# Side-chain substitutions in a minibinder against a bacterial archaemetzincin

The target is a bacterial zinc-dependent metalloprotease of the archaemetzincin family, possibly one domain of a larger protein.

Target sequence: MKELSLVHFDLPDSRELLPWLGLRLERAFALRVRMLPDVCDAKACYVEARRQYDARKVLANLAEHATTDFVLGVTGSDLFMPVFTFVLGEAYLGGRAAVISTFRLDDQRYGLARNPELLATRLLKEAVHELGHCHGLVHCHDSKCVMYAAGGVEEVDLKSAELCFACRNRLPK

Starting binder, 63 residues: MSEEEINKIVKESVELVRESYMADQIVRKTRFAVDFGKKNPEKAKKKEAEFKIYFRVLKKLEQ

This is the structural model for those sequences.
Amino acid sequence: MKELSLVHFDLPDSRELLPWLGLRLERAFALRVRMLPDVCDAKACYVEARRQYDARKVLANLAEHATTDFVLGVTGSDLFMPVFTFVLGEAYLGGRAAVISTFRLDDQRYGLARNPELLATRLLKEAVHELGHCHGLVHCHDSKCVMYAAGGVEEVDLKSAELCFACRNRLPK
Amino acid sequence: MSEEEINKIVKESVELVRESYMADQIVRKTRFAVDFGKKNPEKAKKKEAEFKIYFRVLKKLEQ
């Protein structure tokens, strides 16, 4: 059974969110999840002028320090990639490392009341999406598949947390 | 966003992608975004600056 390290940085209230997420990721990918304390020193990955972490640098840091088959970083701070003003998450395609952010998934950023259950559901969808990339899956054109490329929170809400039949069949056996 | 700001982002993005070990993956993601905009012109119009960046970066990287 393959193992996933679940780490965090700049994530308030991680003590409830991460165990909830880890349990669901174990079932989604048949993984054993290891909860790590805050081991990601991501300070060098932060770009002050953008108020964002460079997701490339975060992924490299996670991959360098991981001792498990996969590593997923979770942050409450915003992320970017070159070309993209922000990303909800990023992963090495067919690689070990992924990172996801709650920053743009949180209703409070849109002037709405706090909704921790919806935030957790959104984060699960993004986690499954990025770990799908780690398993070699590319984006899906089915807007209800978790591998659908959601550009923002509204599209995340419209898709499921599940791989469609075609994407599930593409997972390594 | 002004054309000058867009062109600055395009130049910086191309430089960063060319120097990145993730260049192939970023190019693929950018191509997917350009294709998405072609299939969804109403969404591309709402994010005109972003899709200009995607298209111009892709064009320069595929030269």
């Amino acid at each position: 059974m393959k193992e996933l390290s679940l780490v965090h940085f700049d994530l308030p209230d991680s003590r409830e969110l991460l165990p909830w997420l880890g349990l669901r990721l174990e079932r989604a990918f048949a993984l054993r999840v290891r909860m790590l304390p805050d081991v990601c020193d991501a300070k060098a990955c932060y770009v002050e002028a953008r108020r964002q972490y460079d997701a490339r640098k975060v992924l490299a840091n996670l991959a360098e320090h991981a001792t498990t088959d996969f590593v997923l970083g979770v942050t409450g701070s915003d992320l970017f990639m070159p070309v993209f003003t922000f990303v909800l998450g990023e992963a090495y395609l067919g690689g070990r490392a992924a990172v996801i952010s709650t920053f743009r998934l949180d209703d409070q950023r849109y002037g709405l009341a706090r909704n921790p259950e919806l935030l957790a559901t959104r984060l699960l969808k993004e986690a499954v999406h990025e770990l799908g990339h780690c398993h070699g899956l590319v984006h899906c054109h089915d807007s209800k598949c978790v591998m659908y490329a959601a550009g923002g929170v509204e599209e995340v809400d419209l898709k499921s947390a599940e791989l469609c039949f075609a994407c599930r069949n593409r997972l390594p056996k | 966003m002004s054309e000058e700001e867009i062109n600055k982002i395009v130049k910086e993005s191309v430089e960063l992608v060319r120097e990145s070990y993730m260049a192939d993956q970023i190019v693929r993601k950018t191509r997917f975004a350009v294709d998405f905009g072609k299939k969804n012109p109403e969404k591309a119009k709402k994010k005109e600056a972003e899709f200009k960046i995607y298209f111009r970066v892709l064009k320069k990287l595929e030269q």

The site centers on the target's largely hydrophobic M81–V87 loop, the G89–A91 strand, and Y92 and L93 just beyond. It is flanked by helical R56 and L59, loop residues including H139 and H141, and the acidic pair E154 and E155. All structures and binding outcomes here come from computation, not from experiment. Each trial makes one substitution in the current lead, initially the starting binder.

## 1. Q25I

Q25I is strongly disfavored by the calculation. In the binder's second helix, Q25 hydrogen-bonds to target E90 and the backbone of A91 and L93. The isoleucine variant cannot be placed confidently, probably because a hydrocarbon side chain leaves these polar groups unpaired.

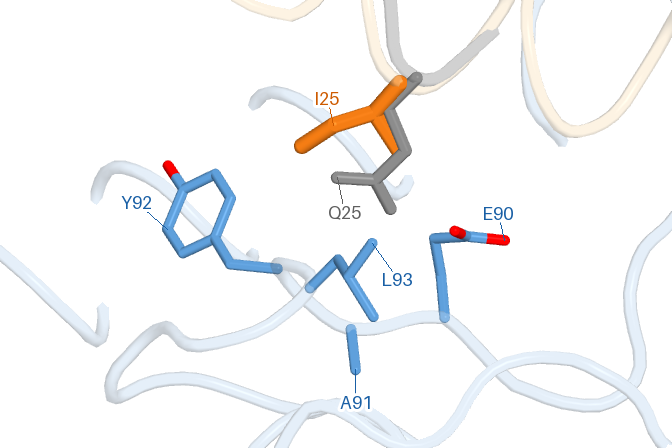
Q25I beside target E90, A91, Y92 and L93, with the old side chain gray, the new one orange and target residues blue. Each close-up shows one of several predicted models, with close polar atoms joined by dashes; the text counts only contacts that most of the models share.

## 2. T30N

Predicted affinity is much lower with T30N. T30, also in helix 2, only grazes target V83 and F84, and the variant's binding mode is uncertain. So slight a contact does not explain the loss, although asparagine may sit poorly beside hydrophobic residues.

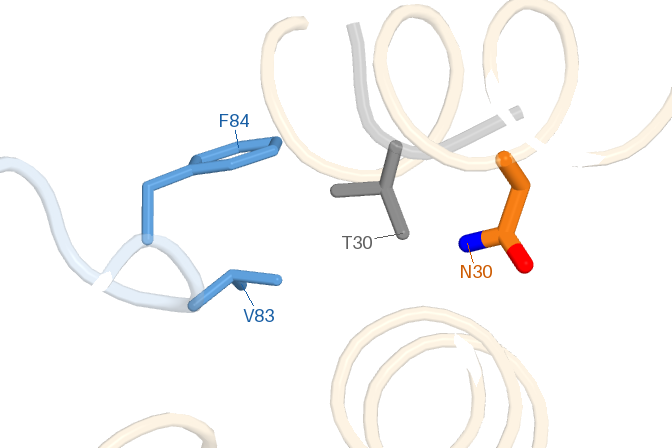
T30N, overlaid on the lead's pose, near target V83 and F84.

## 3. M22D

M22D scores below the current lead. From a binder loop, M22 rests against target R56, L59, M81 and Y92. Short, charged aspartate probably cannot replace this nonpolar packing, and no reliable pose emerges.

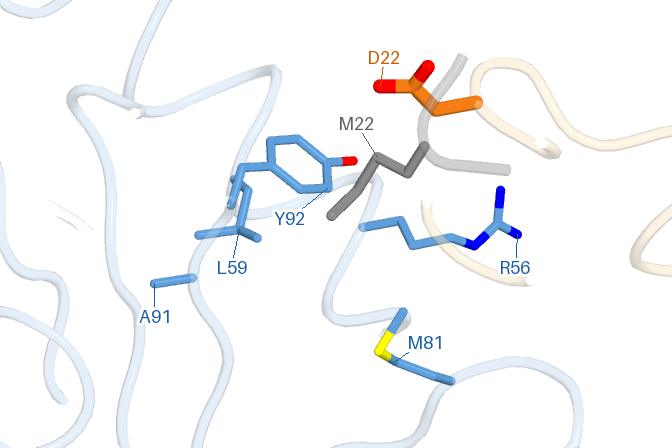
M22D among target R56, L59, M81, A91 and Y92.

## 4. M22Y

The M22Y variant is expected to be a much weaker binder, and its placement is also uncertain. Tyrosine offers nonpolar surface, but its ring is broad and rigid. Together with M22D, this suggests that the pocket around target L59 and M81 needs methionine's flexible shape as well as its hydrophobicity.

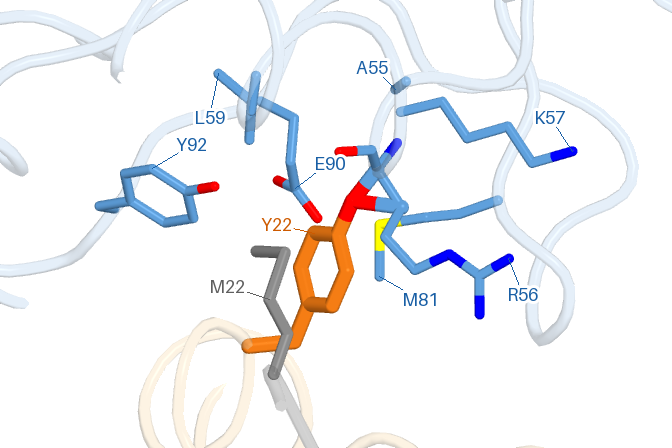
M22Y with surrounding target residues, including R56, L59, M81 and Y92.

## 5. K43Y

K43Y leaves predicted affinity essentially unchanged and is not kept. K43, in helix 3, forms a salt bridge with target E155, whereas tyrosine makes no persistent contact. The bridge appears dispensable in this design.

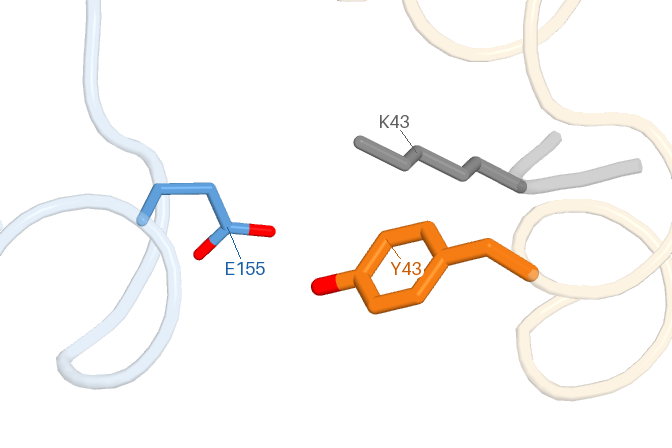
K43Y near target E155.

## 6. K47R

K47R is favored by the calculation and enters the current lead. The loop lysine brushes target G151, and arginine keeps the positive charge without settling on any target residue. The contacts do not account for the gain.

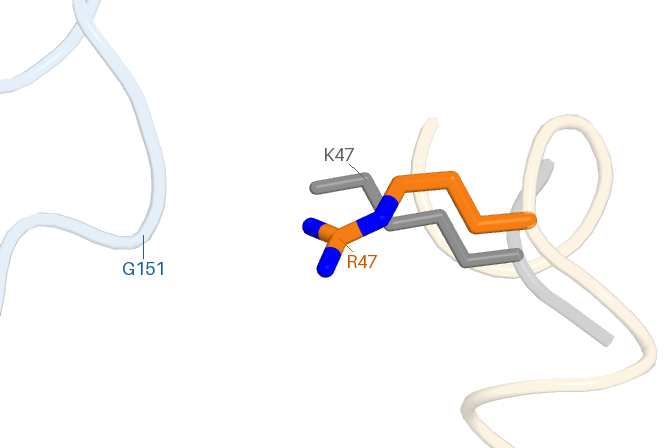
K47R near target G151.

## 7. S20A

S20A scores far below the current lead. Loop residue S20 has only marginal contact with target R56, yet the alanine variant has no dependable pose. The serine hydroxyl may help shape the loop carrying M22, though the interface contacts do not establish this.

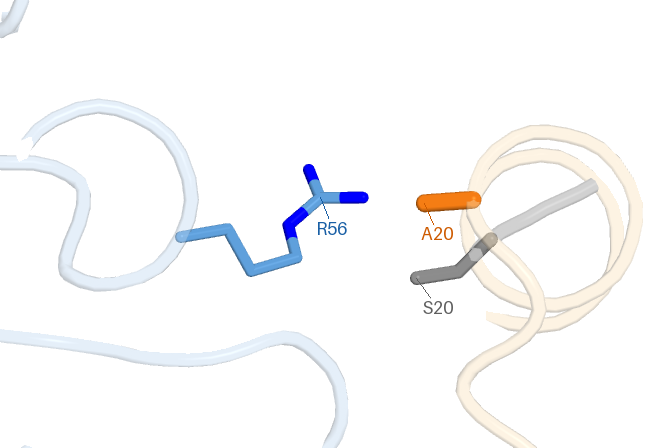
S20A, overlaid on the lead's pose, near target R56.

## 8. S13L

With S13L, predicted affinity is much lower. In helix 1, S13 lies against target V83 and hydrogen-bonds to its backbone. Leucine cannot form that bond and may crowd the target loop, but the variant's position is too uncertain to separate these effects.

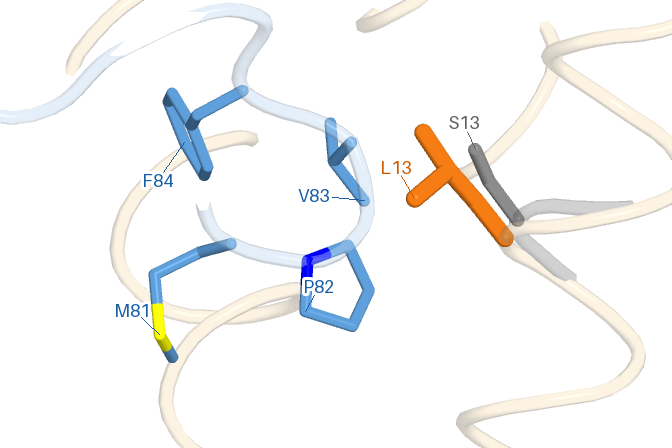
S13L, overlaid on the lead's pose, beside target M81, P82, V83 and F84.

## 9. Y21E

Y21E is expected to give a much stronger binder and is carried forward. In the current lead, loop residue Y21 leans on target Y92. Glutamate holds no lasting contact, while binder F36 newly packs against target E155. A shift in seating or long-range attraction to target R56 could contribute, but neither is demonstrated.

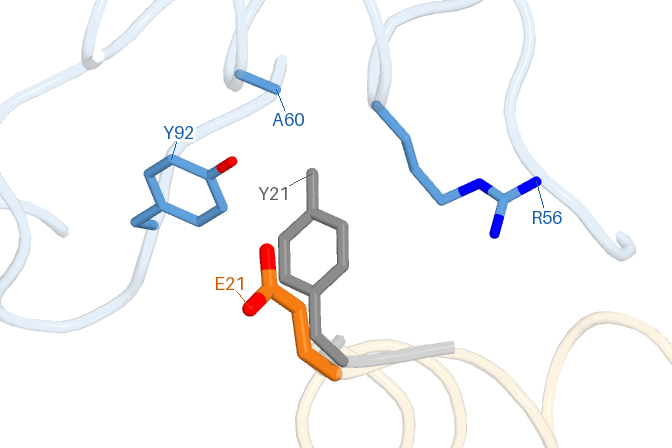
Y21E near target R56, A60 and Y92.

## 10. R47D

The calculation strongly disfavors R47D. R47 now skims target F86 and G151, and aspartate makes no stable contact. Elsewhere, binder F32 loses its packing on target Y148, and binder E50 its hydrogen bond to target T85. Since lysine and arginine both fare better than aspartate, a long, positive side chain may indirectly support this part of the interface.

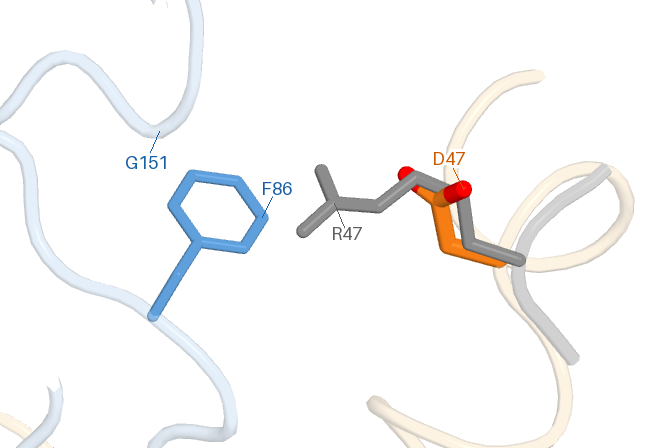
R47D near target F86 and G151.

## 11. K29Q

Predicted affinity is lower for K29Q. In helix 2, K29 lies along target F84 and forms a salt bridge with E90. Glutamine retains the packing but offers E90 only a neutral hydrogen bond, so the charge pairing probably matters.

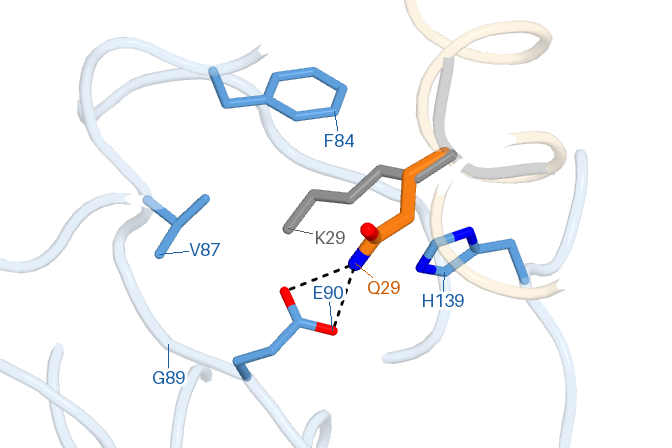
K29Q among target F84, V87, G89, E90 and H139.

## 12. V57Y

V57Y scores below the current lead. Both side chains pack from helix 4 onto target V83. With tyrosine, binder S13 and V17 gain contact with target P82, but binder F32, F36 and E50 lose their respective contacts with Y148, E155 and T85. The larger ring may tilt the binder, helping one edge at the other's expense.

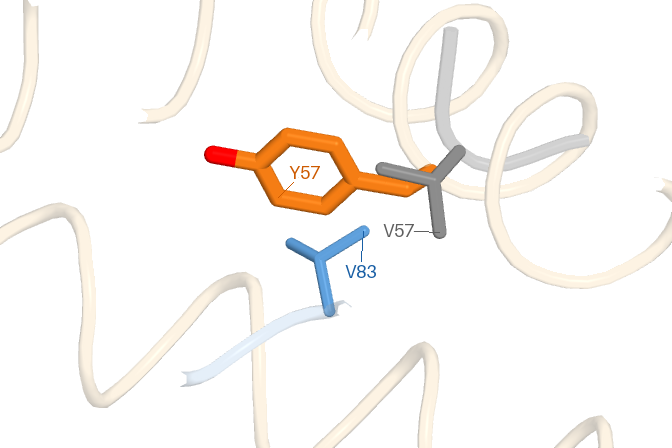
V57Y beside target V83.

## 13. R28E

Predicted affinity is higher with R28E, which joins the current lead. R28, in helix 2, makes only glancing contact with target L93. Glutamate instead packs against target H139 and hydrogen-bonds to it. A carboxylate is a good partner for a histidine NH, which plausibly explains the gain.

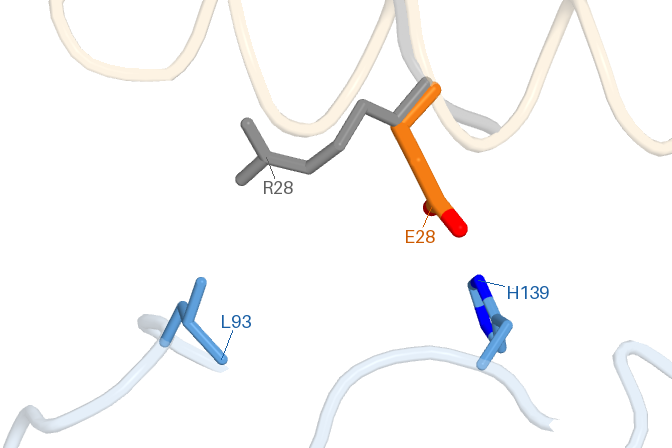
R28E near target L93 and H139.

## 14. K43L

The K43L variant is expected to be a weaker binder. K43 now bridges to both E154 and E155 of the target, and leucine engages neither. Tyrosine was tolerated in an earlier design, so either the charge matters more in this lead or leucine suits the position less well.

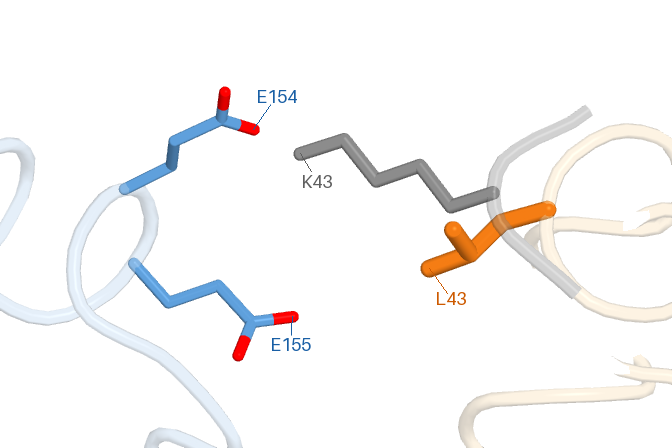
K43L near target E154 and E155.

## 15. E50L

E50L is disfavored by the calculation. In this lead, helix 4 residue E50 lightly touches target T85 and F86. Leucine keeps only the faint T85 contact, and binder M22 loses its packing on target R56. Earlier hydrogen bonding to T85 suggests a preference for a polar residue, though the cause is unclear.

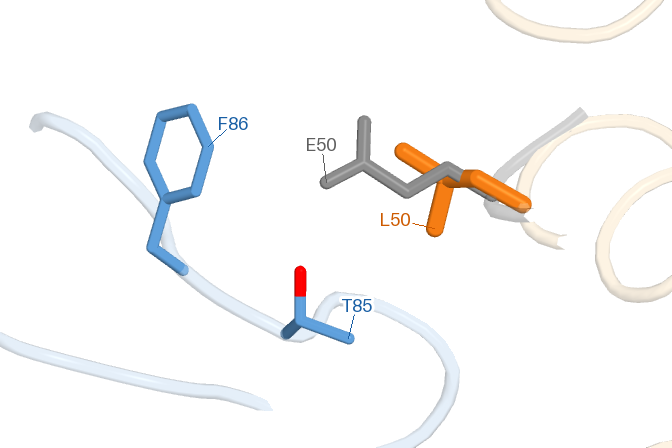
E50L near target T85 and F86.

## 16. Y54F

Y54F scores about level with the current lead and is not adopted. Either ring packs from helix 4 onto target V83 and F84, suggesting that the hydroxyl adds little.

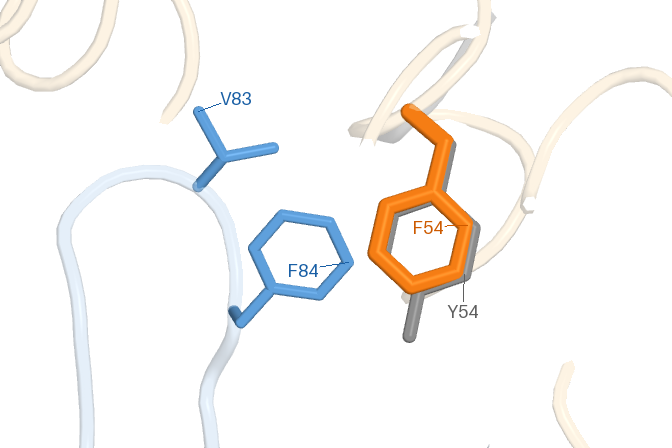
Y54F against target V83 and F84.

## Final design

The best design carries Y21E/R28E/K47R. Its predicted affinity is much higher than that of the starting binder, and its interface is modelled with confidence.

Final sequence: MSEEEINKIVKESVELVRESEMADQIVEKTRFAVDFGKKNPEKAKKREAEFKIYFRVLKKLEQ

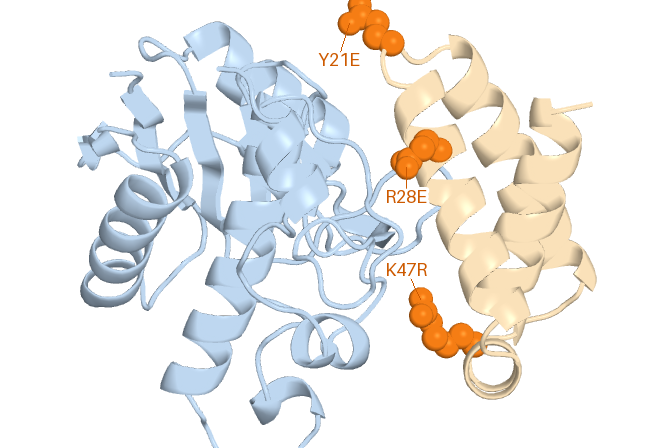
The final complex, with the target pale blue, the binder pale orange and side chains that differ from the start as orange spheres.

## What the predictions favor

The predictions favor shape-matched nonpolar packing anchored by specific polar contacts. Flexible methionine at binder position 22 suits the pocket around target L59, M81 and Y92, while compact V57 and either tyrosine or phenylalanine at 54 cover the V83–F84 patch. Binder L16, I26, F32 and F36 add packing but were not varied.

The favored polar anchors are serine at 13 and glutamine at 25 for exposed target backbone, lysine at 29 for target E90, and glutamate at 28 for target H139. Lysine at 43 complements target E154 and E155, though the evidence for needing it is mixed. The calculations also prefer E21 and R47 and the retention of S20, T30 and E50, despite little direct contact.

They argue against replacing polar anchors with hydrophobic residues, placing tyrosine at 22 or 57, introducing aspartate at 22 or 47, and assuming that a lightly contacting residue is free to change.